Interviewer: The target is Pathogenicity locus, from Burkholderiales, with the sequence: MPDLMSHASSTASPRFADAERRHLLKTPGLGPIVIERLEAAGISSMATLHRLGVETVVCALCTPGTNLAWRNRRNALQQALTSYLHRSGA

The starting nanobody, numbered sequentially like the target, is: QVQLVESGGGLVQAGGSLRLSCAASGSINFIIAMGWYRQAPGKQRELVAAINQDGATFYADSVKGRFTISRDNAKNTVYLQMNSLKPGDTAVYYCNLLLGAESAISLYWGQGTQVTVSS

Designer: Every structure and binding outcome here is a computed prediction, with no assay behind it.

Interviewer: Any binding penalty from A33L/G100V/I105A in the binder?

Designer: None; it's a predicted bonus, and this design becomes the current lead. In CDR1, Ala33 touches only the target's Cys59, whereas Leu33 also reaches Thr56 and Ala60. In CDR3, Val100 finds target Ala41. Ala105 gives up isoleucine's broader packing but forms a backbone-to-backbone hydrogen bond with target Gly42. Fuller coverage of the helix around Cys59 may help, though no swap earns the credit alone.

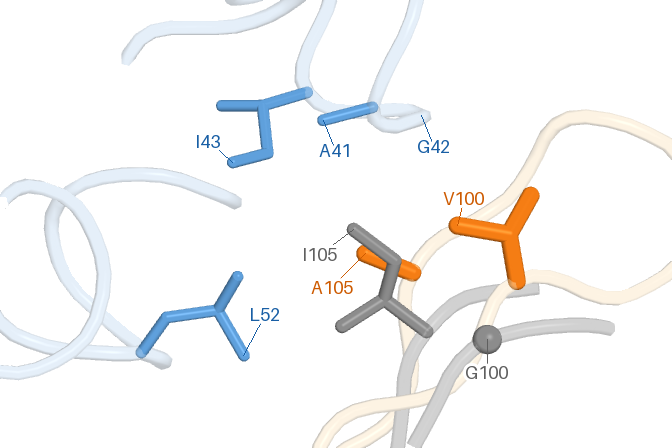
I105A and G100V near target Ala41 and Gly42, with old side chains gray, new ones orange and target residues blue. Dashes in these pictures mark polar contacts in a single prediction; the text goes by what most predictions agree on, which may be fewer bonds.

Interviewer: Up, down or flat: how does L98Y/S103F affect binding?

Designer: Down, by prediction. The current lead's Leu98 rests against target Leu52, and its Ser103 grazes target Ala12, Pro14 and Gly42. With two aromatic rings there, the binder has no reliable placement, so crowding is only a guess.

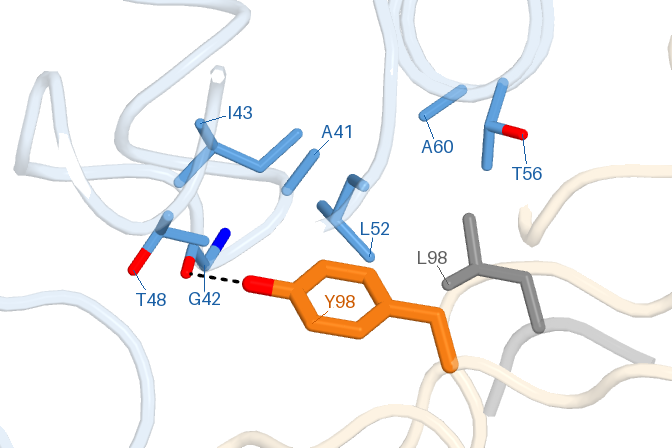
L98Y amid target residues including Leu52 and Thr56.

Interviewer: Does N52S/T57K tend to improve or spoil binding?

Designer: It's predicted to spoil it badly. In CDR2, Asn52 hydrogen-bonds to the target backbone at Cys59 and Cys62 and lies against Ala60, while binder Thr57 has no lasting partner. The variant's position is uncertain, but serine may be too short to bridge those backbone groups.

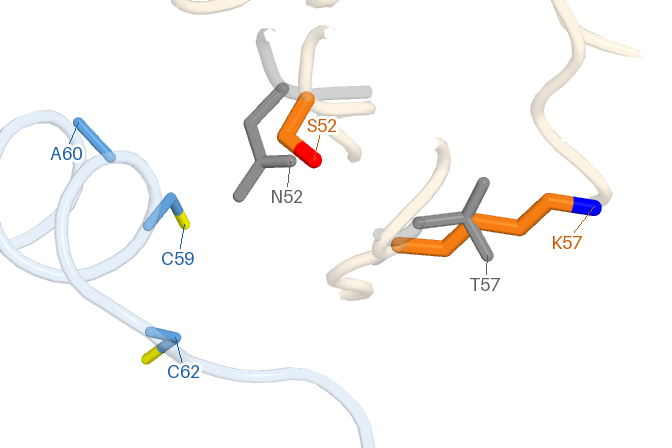
N52S and T57K with target Cys59, Ala60 and Cys62.

Interviewer: Is there a penalty for A56L/T57I/S103G?

Designer: Yes, a modelled penalty. Binder Ala56 sits against target Pro64; Leu56 meets Cys62 instead. Binder Ile57 and Gly103 hold no stable contact. The nanobody shifts, and its Asn52 loses both hydrogen bonds, suggesting that extra bulk displaces CDR2.

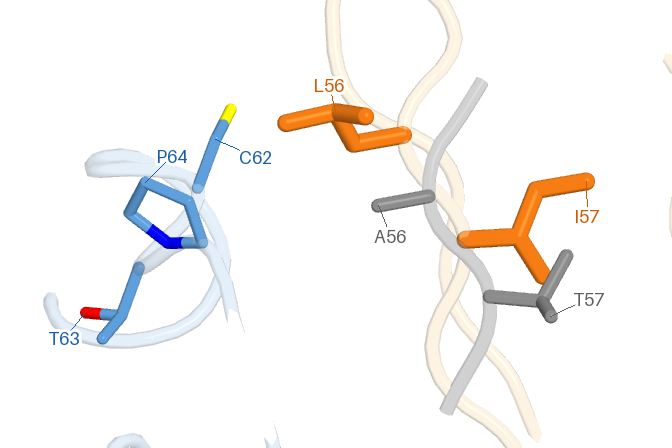
A56L and T57I with target Cys62, Thr63 and Pro64.

Interviewer: Up, down or flat for S103W/A105Y?

Designer: Predicted binding goes down. The binder sits differently: its Tyr105 lands on target Cys59 and Cys62, abandoning the hydrogen bond to Gly42, and its Trp103 finds no steady partner. The original arrangement may not accommodate such large rings.

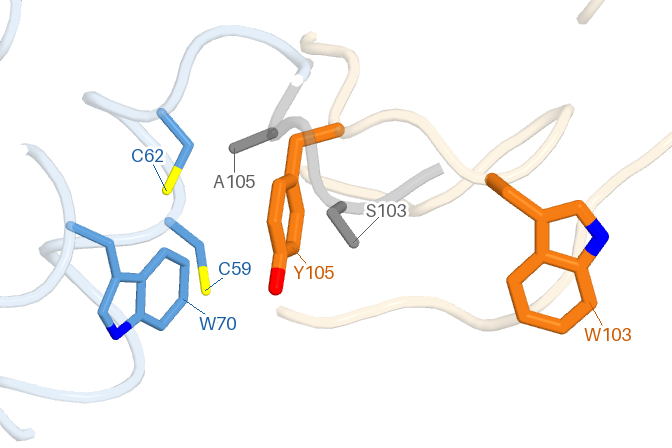
A105Y and S103W with target Cys59, Cys62 and Trp70, the old binder overlaid on the new pose.

Interviewer: Does I32L/S103G help or hurt binding?

Designer: It's expected to help, and both swaps join the current lead. In CDR1, Ile32 touches target Ala41 and Ala60, while Leu32 keeps only Ala41. Binder Gly103 brushes target Pro14 and Gly42, much as serine does. These contacts don't explain the gain.

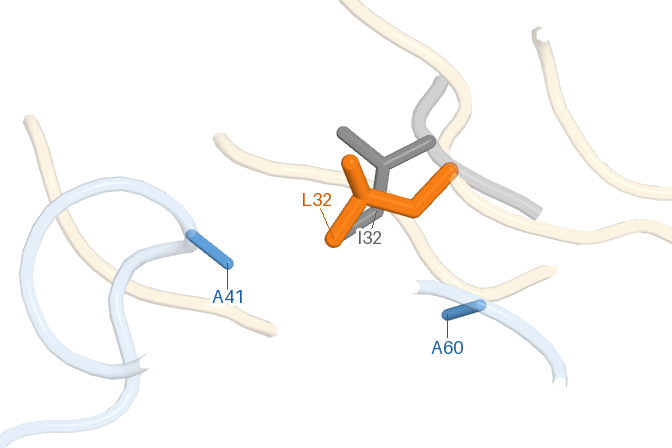
I32L with target Ala41 and Ala60.

Interviewer: Any cost to binding from L33F/N52Y/A104L?

Designer: Yes, a large predicted cost. The current lead's Leu33 and Asn52 both fit against target Cys59 and Ala60, while its Ala104 only skims Gly42. The variant cannot be placed with confidence. Two rings may overfill that close fit, and tyrosine lacks the amide that suits the target's exposed backbone.

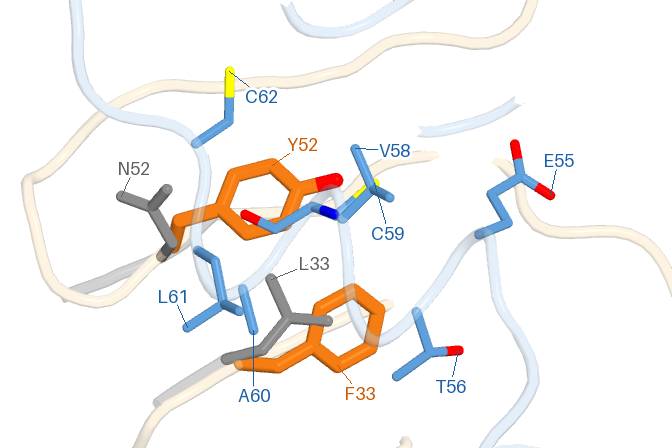
N52Y and L33F near target Cys59, Ala60 and Cys62, the variant overlaid on the earlier pose.

Interviewer: Which way does F58Y/A104G/A105T move binding?

Designer: The prediction is flat, so the current lead stays. Binder Tyr58 keeps target Cys59 and trades Cys62 for Trp70, and binder Gly104 loses a faint contact. The binder's Thr105 hydrogen-bonds to the target backbone at Ala41 instead of Gly42 and touches Leu52, while its Asn52 moves a bond from Cys59 to Ala60. These exchanges may cancel out.

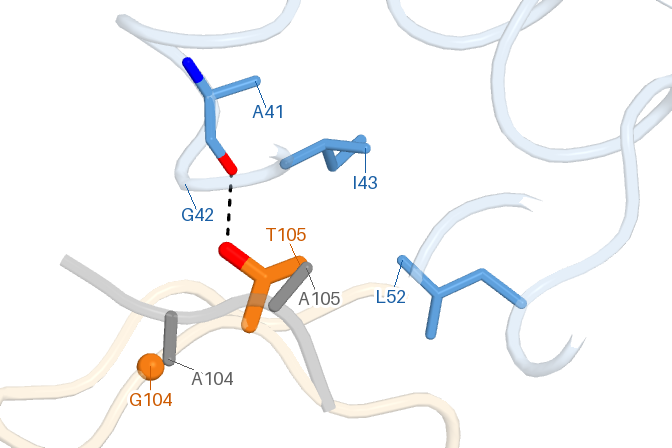
A105T and A104G with target Ala41, Gly42 and Leu52.

Interviewer: Would L99R/A104E/S106Q improve binding or spoil it?

Designer: It improves predicted binding, making this the current lead. In CDR3, positions 99 and 106 have no steady target contact before or after, and Glu104 grazes target Gly42 as alanine does. Binder Leu107 gains packing against target Leu52. Polar side chains might favor a useful loop shape, but their own contacts explain little.

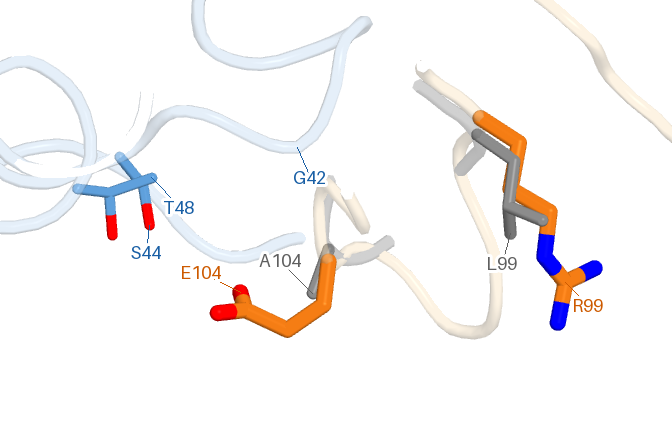
A104E and L99R with target Gly42, Ser44 and Thr48.

Interviewer: Does L33P/L98S carry a binding penalty?

Designer: A heavy one, as computed. Binder Pro33 loses leucine's reach to target Thr56, and binder Ser98 scarcely meets target Leu52. The nanobody shifts, and new backbone hydrogen bonds to target Thr48 and Arg51 don't rescue it. The two leucines probably supply nonpolar surface that keeps it seated.

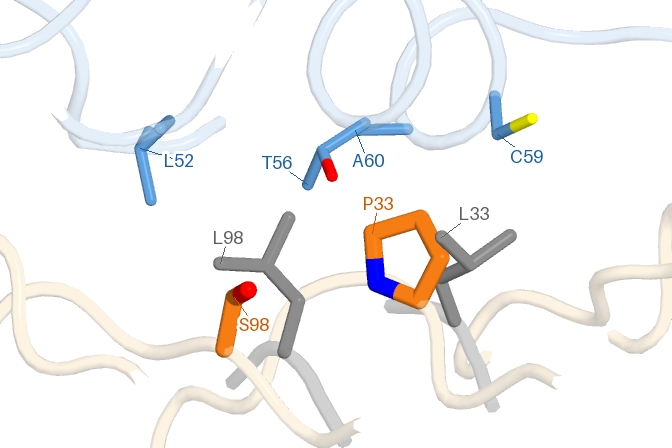
L33P and L98S with target Leu52, Thr56, Cys59 and Ala60.

Interviewer: Up, down or flat with N29S/D54M/E102R?

Designer: Flat in the model, so these swaps aren't kept. Binder positions 29 and 102 engage nothing consistently either way. Its Met54 touches target Thr63 where Asp54 touches Pro64, and its Ala50 loses target Cys59. Position 54 appears to have some latitude.

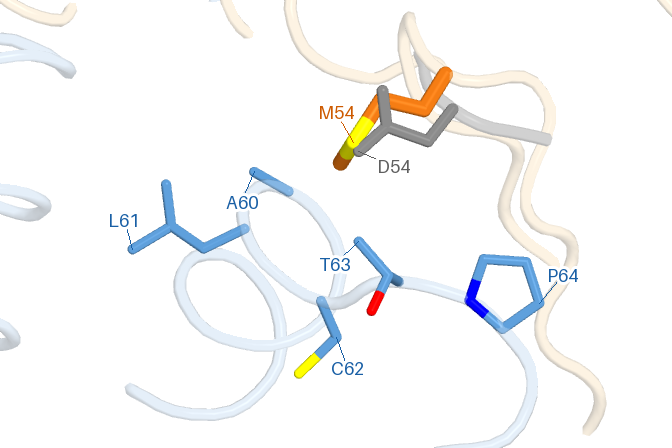
D54M near target Thr63 and Pro64.

Interviewer: Does L32F/E104I tend to strengthen or weaken binding?

Designer: It's predicted to weaken it. Binder Phe32 still meets target Ala41, and binder Ile104 remains marginal, but the binder's Leu33 and Asn52 both lose target Ala60. The ring may disturb its neighbors, or losing glutamate may matter.

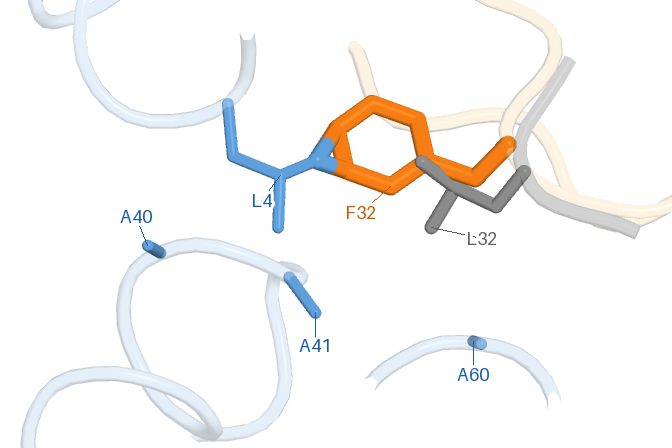
L32F with target Leu4, Ala40, Ala41 and Ala60.

Interviewer: Any penalty from A56E/F58R/A105L?

Designer: Yes, a severe one is predicted, with no dependable pose. The current lead's Phe58 covers target Cys59, Cys62 and Trp70, and its Ala56 and Ala105 touch target Pro64 and Gly42, respectively. Charges probably suit the nonpolar patch under CDR2 poorly, though leucine's share of the damage is unknown.

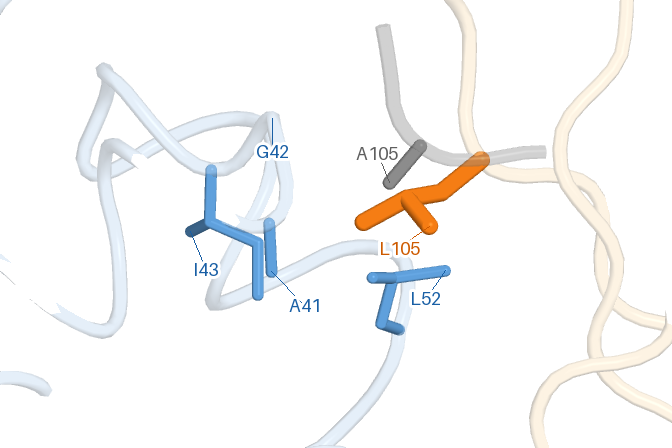
A105L with target Ala41, Gly42, Ile43 and Leu52.

Interviewer: And L32W/E104S: up, down or flat?

Designer: Far down in predicted binding. Binder Trp32 keeps target Ala41, and binder Ser104 still brushes Gly42. The binder's Asn52 again loses target Ala60, which seems too little to explain so large a drop. Both designs with a ring at 32 also replace Glu104, so the causes stay entangled.

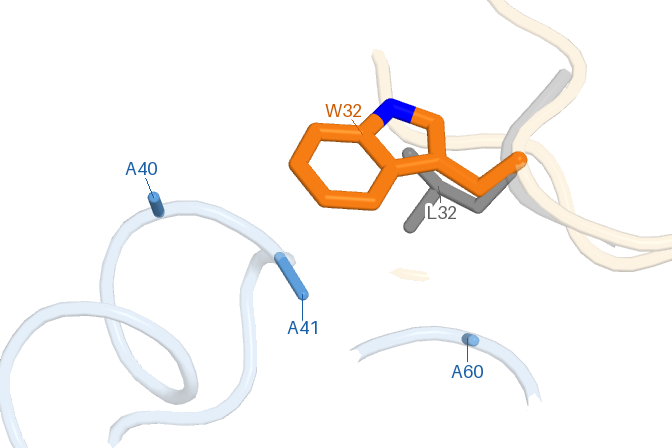
L32W with target Ala40, Ala41 and Ala60.

Interviewer: Is D54Q/F58L/G103L likely to improve or spoil binding?

Designer: Spoil it, the prediction says. Binder Gln54 retains target Pro64, binder Leu58 retains phenylalanine's partners, and binder Leu103 makes firmer contact with target Pro14. No lost partner explains it; perhaps leucine covers target Trp70 and the cysteines less well than a flat ring.

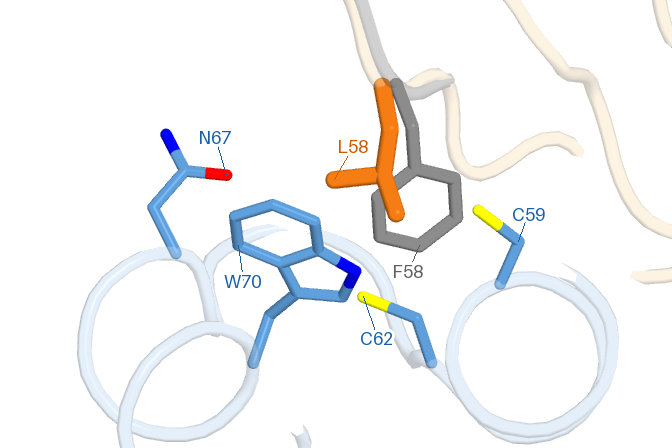
F58L with target Cys59, Cys62, Asn67 and Trp70.

Interviewer: Is there a binding cost to G103P/A105G?

Designer: Yes, a steep modelled cost. Binder Pro103 loses glycine's light contacts. Binder Gly105 keeps the hydrogen bond to target Gly42 but not the packing. Target Arg51 gains a hydrogen bond with that glycine and a salt bridge with binder Glu104, so added polar contacts are no guarantee. Altered loop flexibility may be responsible.

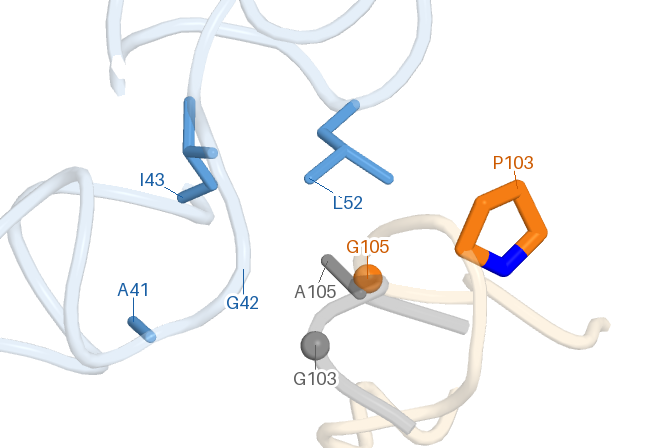
A105G and G103P near target Ala41, Gly42 and Ile43.

Interviewer: Does V100T/A101V send binding up, down or neither?

Designer: Neither, by prediction, and the current lead stands. Binder Val100 rests on target Ala41, whereas the similarly shaped threonine hydrogen-bonds to that residue's backbone, apparently an even trade. Binder position 101 has no steady partner in either form.

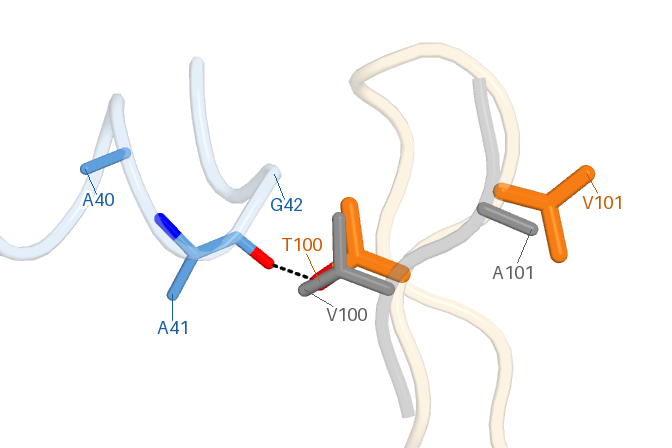
V100T and A101V with target Ala40, Ala41 and Gly42.

Interviewer: Which design comes out best overall?

Designer: The one carrying I32L/A33L/L99R/G100V/S103G/A104E/I105A/S106Q. Its predicted binding is far better than the starting design's, with moderate confidence in the interface. Its sequence is: QVQLVESGGGLVQAGGSLRLSCAASGSINFILLMGWYRQAPGKQRELVAAINQDGATFYADSVKGRFTISRDNAKNTVYLQMNSLKPGDTAVYYCNLLRVAEGEAQLYWGQGTQVTVSS

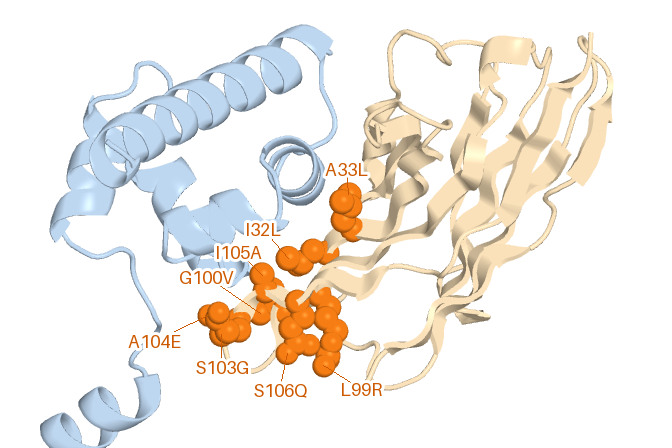
The final complex, target pale blue and binder pale orange, with side chains that differ from the start as orange spheres.

Interviewer: What does this target want from a binder?

Designer: The predictions favor a close fit around target Cys59, Ala60 and Cys62. On the binder, that means leucine at 33, asparagine at 52 to hydrogen-bond with the backbone, a small residue at 56, and an aromatic ring at 58 that also reaches target Trp70. In the framework, Tyr37 hydrogen-bonds to target Thr56 and Asp61 pairs with target Arg71, though no swap tests either.

Around target Ala41, Gly42 and Leu52, they favor modest side chains: binder leucines at 32 and 98, valine or threonine at 100, and alanine or threonine at 105. Nearby, the best design has glycine at 103 and polar residues at 99, 104 and 106.

They disfavor designs with rings at binder positions 32, 33, 52, 98, 103 or 105, proline at 33 or 103, serine at 52 or 98, or charges at 56 and 58. Because every design combines swaps, each single-position preference remains an inference.